# Mutations in a nanobody designed against a HEPN domain-containing protein

The target is a HEPN domain-containing protein from Pseudomonadota, with the sequence: MENYREAAIRHLNDSERLLKINSVDNAGHLIGFAAECAIKYKIELNNSDNPKLHFPYILAAAKKRLTGRECKSLFSVLSSKEDVLKGWDINYRYYANGTMRSEDVSKWILQTKRIFAAAGIRNKK

The starting binder is a 126-residue nanobody (VHH), with the sequence: QVQLQESGGGLVQAGGSLRLSCAASGRTSSLKFMGWYRQAPGKEREFVATIVGGEYTFYADSVKGRFTISRDNAKNTVYLQMNSLKPEDTAVYYCAAAEEEPGYHSLYRGLGYFYWGQGTQVTVSS

In silico complex, binder last:
């Protein structure tokens, strides 16, 4: 059974650990799942069906489901001028070593932390 | 076993509008992605817009706010409403469809398991 909150926290923590040891490709891969799971957690709390989508498509689907006052913070984060996790690709799991840049992964981690805060996810480390 | 046929292209003055249509036939119930790409002379084909799951839309930055993609599921037809056209929009516009949602890079480059239409010319004069 899915637990989006626990999965989101695990993926964020592991992505940060991997980045610290210069495992950039897998750090970048996992951070996309951390953000996706955080969004799906809030959608579930809003009693809406979760879409079976990854970035970039999950952004539009999430905004349609994140309605009401309790979702305004996350809706705002996902509606920022710069799309969160822009450039993240599910197919990274098949790409050659060195495809991802640490600068992009660092940026995605920061964006994911904003998503966590807006979704009400506390990372307890 | 999917065929795509575009229509609605033509010549229009800058600032004008056109509406493209793409009718899908064959095994259309398996299609999860339908979208539009364009290719100007001497340039690589580029992503324009997509509609995923019949309702979730995504646009290239160059057309956001001016173009609108929509889908009529009953007719298996996708539309591209193009407003405020610029000479830079001049290209052959191709309809594309896929059974699986493409990843980010596959989406933007038009790579992977796409069915393609024959294309329709859009020419925007100044």
């Amino acid at each position: 059974m899915e637990n989006y909150r626990e999965a989101a926290i695990r993926h964020l923590n592991d992505s940060e650990r991997l980045l610290k040891i210069n495992s950039v490709d897998n750090a970048g891969h996992l951070i996309g799942f951390a953000a996706e799971c955080a969004i799906k957690y809030k959608i579930e709390l809003n009693n809406s069906d979760n879409p079976k989508l990854h970035f970039p498509y999950i952004l539009a689907a999430a905004k349609k489901r994140l309605t009401g006052r309790e979702c305004k913070s996350l809706f705002s984060v996902l509606s920022s001028k710069e799309d969160v996790l822009k450039g993240w690709d599910i197919n990274y799991r098949y790409y050659a070593n060195g495809t991802m840049r640490s600068e992009d992964v660092s940026k995605w981690i920061l964006q994911t932390k904003r998503i966590f805060a807006a979704a009400g996810i506390r990372n307890k480390k | 076993q999917v065929q795509l046929q575009e229509s609605g292209g033509g010549l229009v003055q800058a600032g004008g509008s056109l509406r493209l249509s793409c009718a899908a036939s064959g095994r259309t119930s398996s299609l999860k992605f339908m979208g539009w790409y364009r290719q100007a002379p001497g340039k690589e084909r580029e992503f324009v817009a997509t509609i995923v799951g019949g309702e979730y839309t995504f646009y290239a930055d160059s057309v956001k706010g001016r173009f609108t993609i929509s889908r009529d599921n009953a007719k298996n037809t996708v539309y591209l409403q193009m407003n405020s056209l610029k000479p830079e929009d001049t290209a052959v516009y191709y309809c594309a469809a896929a059974e699986e949602e493409p990843g980010y890079h596959s989406l933007y480059r038009g790579l992977g398991y796409f069915y393609w239409g024959q294309g329709t010319q859009v020419t925007v004069s100044s």

The site on the target spans two stretches of chain. One comprises the loop residues Pro51 and Leu53 and the helical residues Pro56, Tyr57, Ala60, Ala61, Lys64 and Arg65, placing a largely nonpolar surface beside a positively charged one. The other runs through a loop from Lys86 to Asp89 and into the helical residues Ile90, Asn91 and Tyr92. In the starting design, the binder's CDR2 lies against the first stretch, while CDR3 reaches across both.

Residues are numbered sequentially along each chain, not by an antibody scheme. All structures and outcomes described here are computational predictions, and none comes from experiment. Each trial compares a mutant with its parent, the best design up to that point.

## The CDR3 loop

In trial 1, Pro102Asp is predicted to be unfavorable for binding. In the parent, the backbone of binder Pro102 forms a hydrogen bond with target Tyr57. The mutant cannot be placed reliably on the target, so its contacts are unknown. Proline restricts backbone motion and may hold this part of CDR3 in a shape suited to that bond, whereas aspartate adds both flexibility and charge. Pro102 is retained.

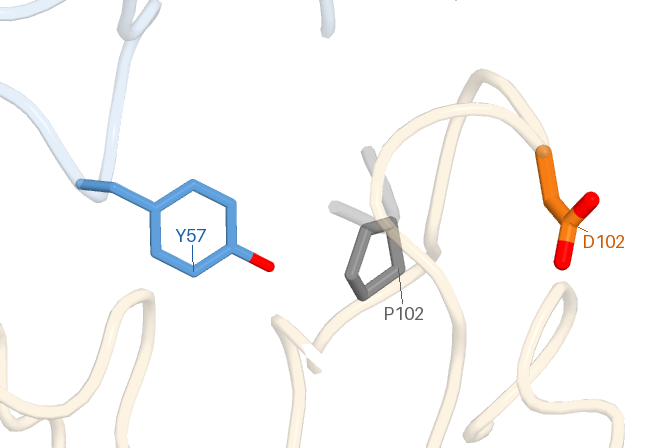
Pro102Asp is laid onto the parent's pose beside target Tyr57, with the old side chain in gray, the new one in orange and the target in blue. Throughout, dashed lines are the polar contacts of just the one model drawn; some don't hold up in repeat predictions, and the text doesn't count them.

Following Tyr104Gln in trial 2, the binder is expected to bind the target much less tightly. Binder Tyr104 rests against target Pro56, Gly87 and Asp89, linking the two stretches of the site, and makes a backbone hydrogen bond to Asp89. With glutamine, no dependable binding arrangement emerges. A flexible polar side chain probably cannot replace the broad, flat surface of the ring. The parent is unchanged.

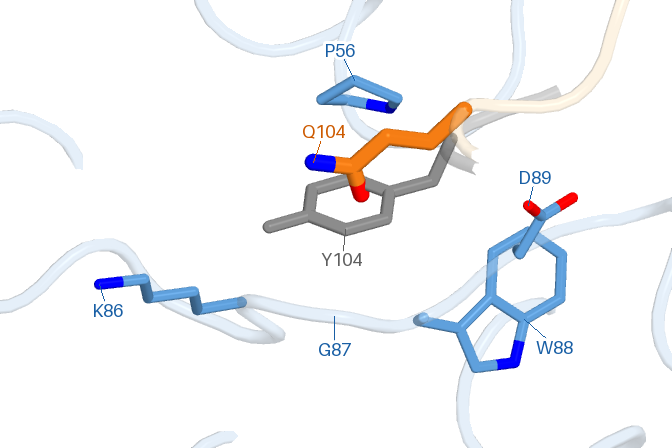
Tyr104Gln is shown with target Pro56, Lys86, Gly87, Trp88 and Asp89.

Should Gly103Asn be made, as in trial 3, recognition of the target is predicted to deteriorate sharply. Binder Gly103 only grazes target Tyr57, Asp89, Ile90 and Asn91, yet replacing it leaves the binder's placement uncertain. Glycine fits tight spaces and adopts backbone angles that are difficult for other residues, and either property could matter here. The mutation is discarded.

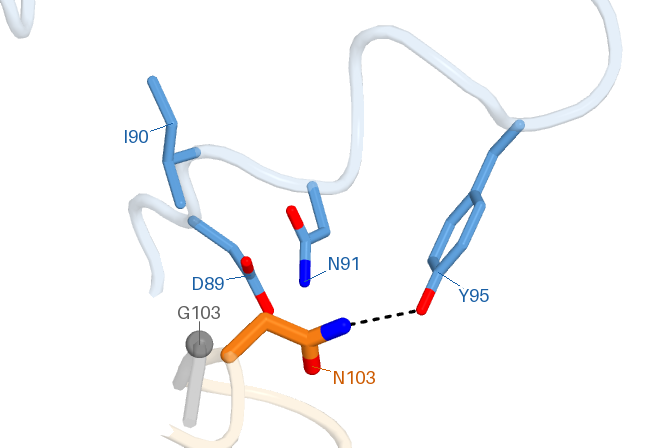
Gly103Asn is shown with target Asp89, Ile90, Asn91 and Tyr95.

In trial 4, Tyr113Ser is computed to be favorable for binding. Neither tyrosine nor serine at this CDR3 position makes a consistent contact with the target. Elsewhere, binder Glu55 loses its salt bridge with target Lys64, so the contacts do not explain the gain. An indirect effect on the shape of CDR3 is possible. The Tyr113Ser design becomes the parent.

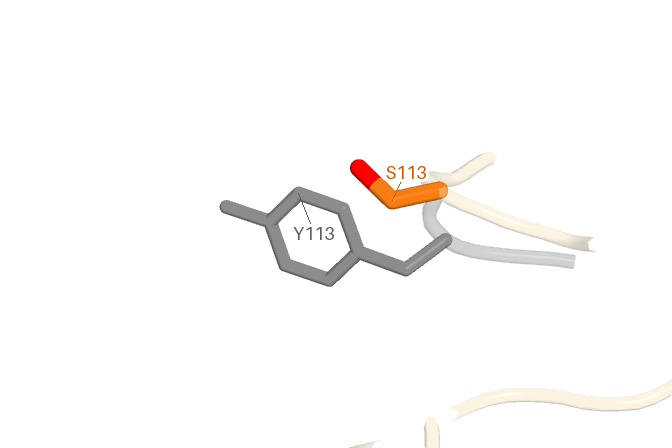
Tyr113Ser is shown with no target residue near enough to be drawn.

Following Leu107Tyr in trial 5, the binder is predicted to hold the target far less tightly. Binder Leu107 lies against target Tyr57 in the parent, while the mutant has no well-defined position on the target. Tyrosine is longer and more rigid than leucine and ends in a polar hydroxyl, so it may not fit the space beside the target's ring. Leu107 stays.

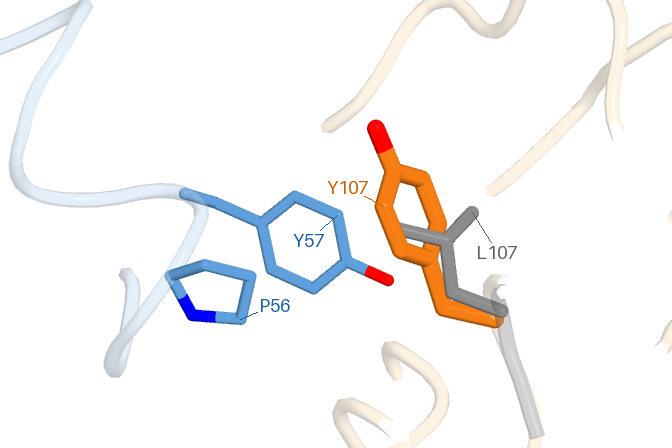
Leu107Tyr is shown with target Pro56 and Tyr57.

With His105Gly, in trial 6, recognition is expected to deteriorate severely. Binder His105 hydrogen bonds to target Asp89 through both backbone and side chain, and it leans against target Tyr92. The glycine mutant yields no trustworthy model of the complex. Removing the imidazole ring takes away a polar partner and a packing surface together, and it may also loosen the loop. The parent is kept.

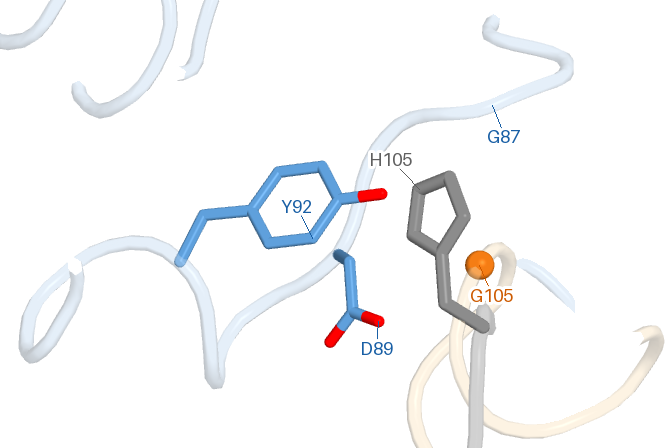
His105Gly is shown with target Gly87, Asp89 and Tyr92.

In trial 7, His105Tyr is predicted to be strongly unfavorable for binding. The tyrosine touches target Gly87 and Tyr92 and preserves the backbone hydrogen bond to Asp89, but the side-chain bond disappears. Other losses accompany it: binder Glu55 gives up its backbone hydrogen bond to target Lys64, binder Phe58 leaves target Pro56, and binder Tyr104 no longer packs against target Asp89. An aromatic ring alone thus seems insufficient, and this larger one may shift the binder on the site. His105 is retained.

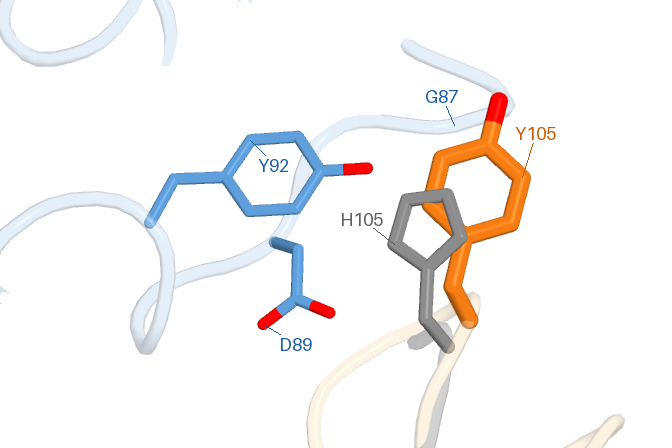
His105Tyr is shown with target Gly87, Asp89 and Tyr92.

## CDR2 and CDR3 along the target's helical surface

Following Glu55Arg in trial 8, the binder is expected to bind about as tightly as the parent. Binder Glu55, in CDR2, makes a backbone hydrogen bond to target Lys64. Arginine lacks this bond and brings its positive charge close to target Arg65, while binder Phe58 loses contact with target Tyr57. These changes look unhelpful and do not account for the neutral outcome, although solvent may screen the like charges. The mutation is not carried forward.

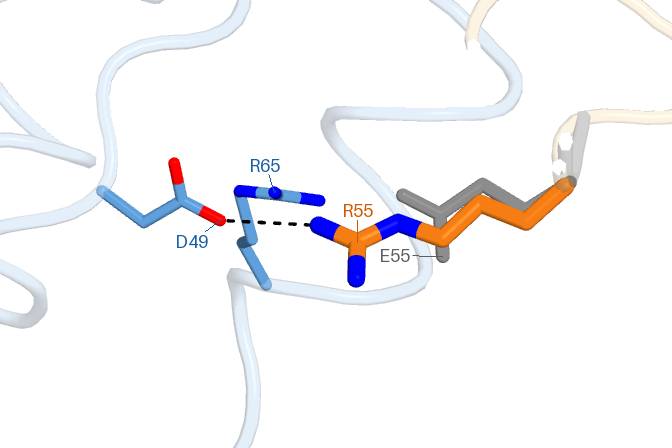
Glu55Arg is shown with target Asp49 and Arg65.

Should Glu101Leu be made, as in trial 9, recognition of the target is predicted to improve. This CDR3 position sits against target Tyr57 both before and after the mutation, so the partner is the same and the chemistry differs. Leucine plausibly offers the aromatic ring a better nonpolar surface, and it avoids the cost of partly removing a carboxylate from water. Glu101Leu joins Tyr113Ser in the parent.

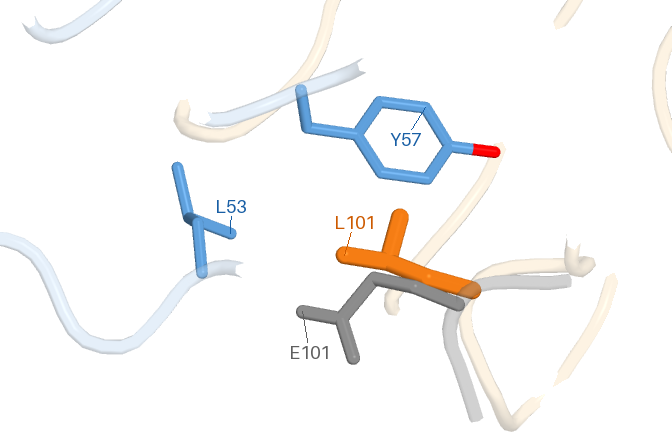
Glu101Leu is shown with target Leu53 and Tyr57.

In trial 10, Tyr104Asn is computed to be highly unfavorable for binding. In the current parent, binder Tyr104 contacts target Pro56, Lys86, Gly87 and Asp89 and keeps its backbone hydrogen bond to Asp89. The asparagine mutant cannot be positioned with any certainty. The result echoes that of glutamine and supports the inference that a smaller amide cannot fill the space occupied by the ring. Tyr104 stays.

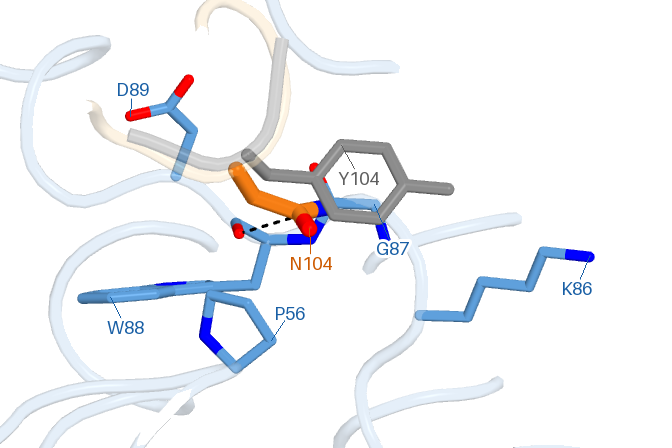
Tyr104Asn is shown with target Pro56, Lys86, Gly87, Trp88 and Asp89.

Following Tyr56Glu in trial 11, predicted binding is about as tight as the parent's. Binder Tyr56, in CDR2, lies across target Leu53, Ala60, Ala61 and Lys64 and hydrogen bonds to Arg65. Glutamate keeps only the packing against target Ala61, but it forms a salt bridge with Arg65. The new electrostatic attraction appears roughly to offset the lost ring contacts. The parent is unchanged.

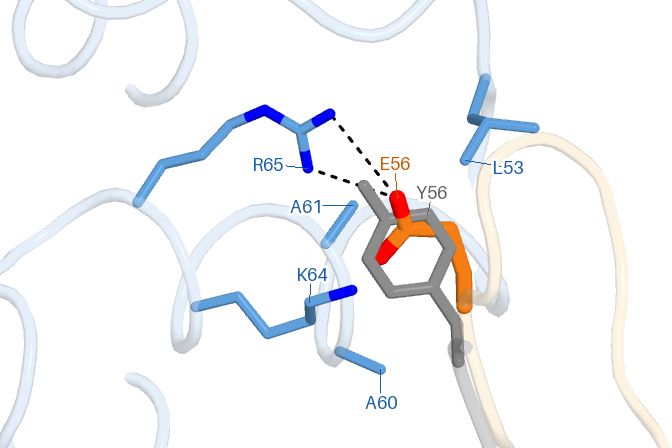
Tyr56Glu is shown with target Leu53, Ala60, Ala61, Lys64 and Arg65.

With Tyr56Gln, in trial 12, recognition is expected to deteriorate. Like glutamate, glutamine retains packing only against target Ala61, but it makes neither a salt bridge nor the parent's hydrogen bond to Arg65. Because glutamine and glutamate are nearly the same size, the comparison suggests that negative charge is what compensates for removing the ring. The mutation is discarded.

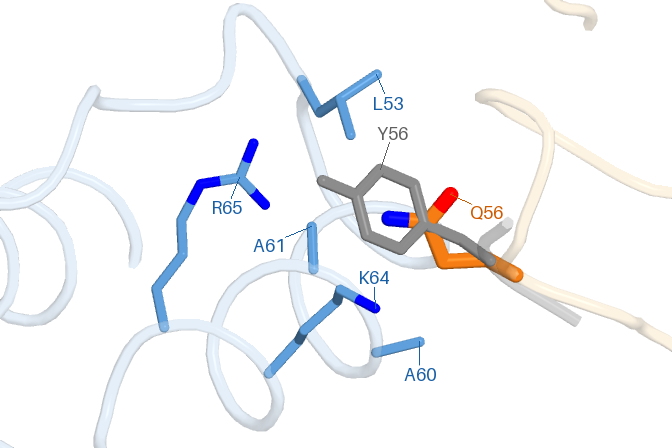
Tyr56Gln is shown with target Leu53, Ala60, Ala61, Lys64 and Arg65.

In trial 13, Leu107Met is predicted to be neutral for binding. Methionine meets target Tyr57 just as leucine does. Taken with the poor outcome for tyrosine, this suggests that this CDR3 position accepts a nonpolar side chain of moderate size, whether branched or not. With no gain from the exchange, the parent keeps leucine.

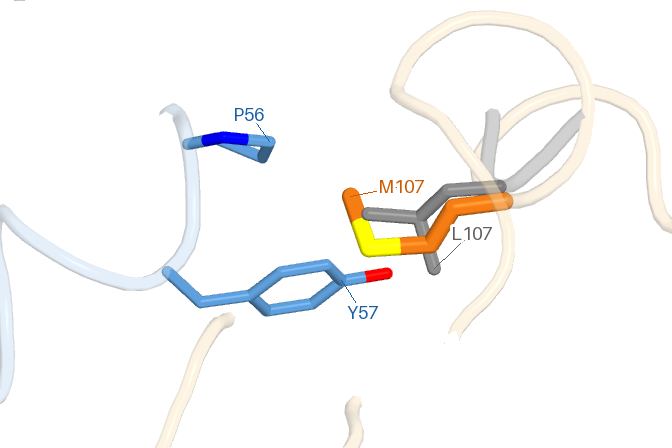
Leu107Met is shown with target Pro56 and Tyr57.

Following Tyr56Asp in trial 14, the binder is expected to bind the target much more tightly. Aspartate forms salt bridges with both Lys64 and Arg65 of the target and, like the tyrosine it replaces, touches Leu53 and Ala61. Binder Val52 gains contact with target Leu53, while binder Phe58 parts from target Ala60 and binder Tyr104 from target Lys86.

Aspartate is one methylene shorter than glutamate, which paired with target Arg65 alone. The shorter side chain probably positions the carboxylate to engage both basic residues and may let CDR2 settle nearer target Leu53. Charge and reach therefore both seem to matter. Tyr56Asp is carried forward with Glu101Leu and Tyr113Ser.

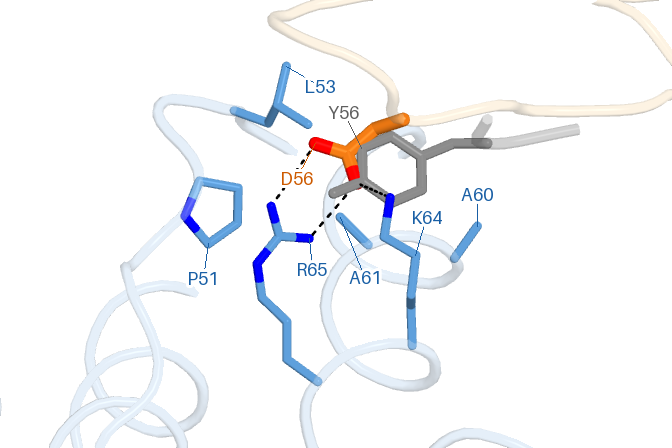
Tyr56Asp is shown with target Pro51, Leu53, Ala60, Ala61, Lys64 and Arg65.

## Binder rings facing target Asp89 and Pro56

Should His105Trp be made, as in trial 15, recognition is predicted to deteriorate greatly. Tryptophan still rests against target Asp89 and maintains the backbone hydrogen bond, but it loses histidine's side-chain bond to Asp89 and its contact with target Tyr92. Although indole has a hydrogen bond donor, the bulkier ring presumably cannot present it in the same place. The parent is kept.

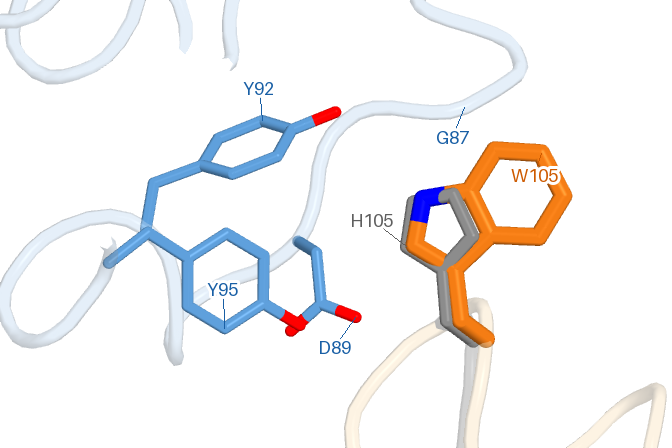
His105Trp is shown with target Gly87, Asp89, Tyr92 and Tyr95.

In trial 16, Phe58Ser is computed to be strongly unfavorable for binding. Binder Phe58, in CDR2, covers target Pro56 and Tyr57, whereas serine merely brushes Ala60. Binder Asp56 also loses contact with target Leu53, and a new salt bridge between binder Glu55 and target Arg65 does not rescue the design. The small polar side chain likely leaves a nonpolar patch of the target poorly covered. Phe58 is retained.

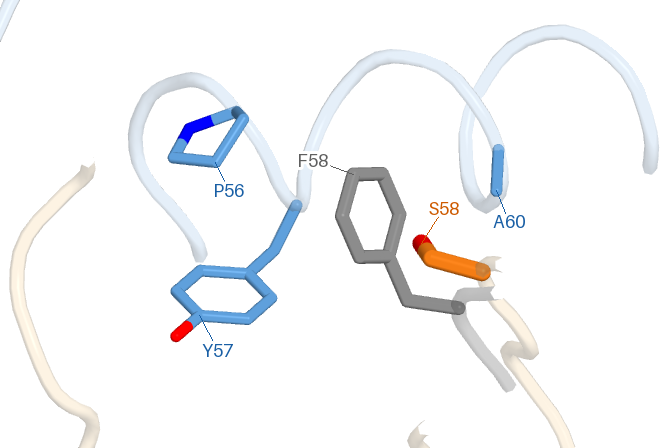
Phe58Ser is shown with target Pro56, Tyr57 and Ala60.

Following His105Arg in trial 17, the binder is expected to bind far less tightly. Arginine preserves only the backbone hydrogen bond to target Asp89, losing the side-chain bond and the packing against Asp89 and Tyr92. No salt bridge forms despite the opposite charges. Together with the glycine, tyrosine and tryptophan mutants, this points to a need for histidine's particular size and hydrogen-bonding geometry. The mutation is not adopted.

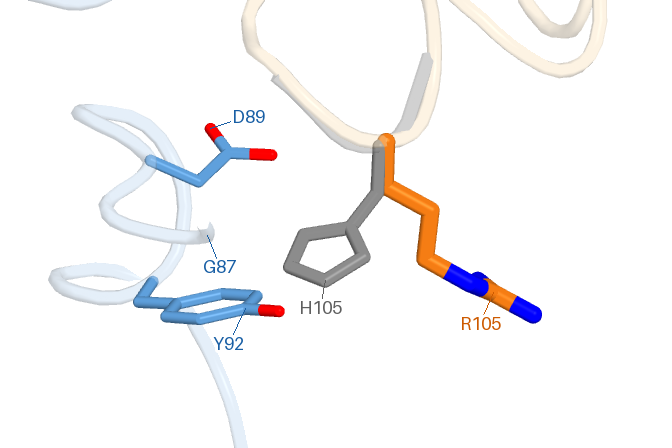
His105Arg is shown with target Gly87, Asp89 and Tyr92.

## The interface as a whole

The best design overall is that of trial 14, which carries Tyr56Asp, Glu101Leu and Tyr113Ser. It is predicted to bind far better than the starting nanobody, and its interface is modelled with confidence.

Its sequence is: QVQLQESGGGLVQAGGSLRLSCAASGRTSSLKFMGWYRQAPGKEREFVATIVGGEDTFYADSVKGRFTISRDNAKNTVYLQMNSLKPEDTAVYYCAAAEELPGYHSLYRGLGSFYWGQGTQVTVSS

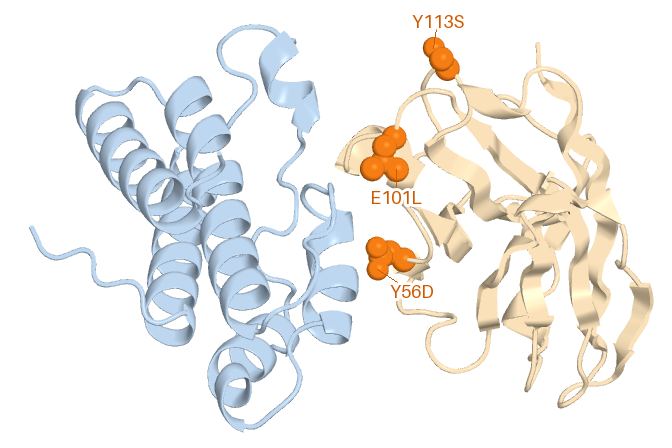
The whole final complex is shown with the target in pale blue, the binder in pale orange and the side chains that differ from the start as orange spheres.

In CDR2, the predictions favor a short acidic side chain at binder position 56, facing target Lys64 and Arg65. The longer glutamate only matches tyrosine there, and uncharged glutamine does worse. Charge seems less important at binder position 55, where reversal makes little difference in the one parent tested.

Around target Pro56 and Tyr57, they favor nonpolar packing from the binder: phenylalanine at 58, leucine at 101, and leucine or methionine at 107. Binder Val52 also meets this surface, though it is untested. Toward the target's Asp89 loop, they favor keeping the binder's Pro102, Gly103, Tyr104 and His105 intact, with the tyrosine spanning the site and the histidine hydrogen bonded to Asp89. Away from the contacts, serine is preferred to tyrosine at binder position 113, for reasons that remain unclear.

The predicted changes to avoid in the binder are a small polar residue at 58, an aspartate at 102, an added side chain such as asparagine at 103, an amide in place of the ring at 104, any of the tested replacements for histidine at 105, and a bulky aromatic residue at 107.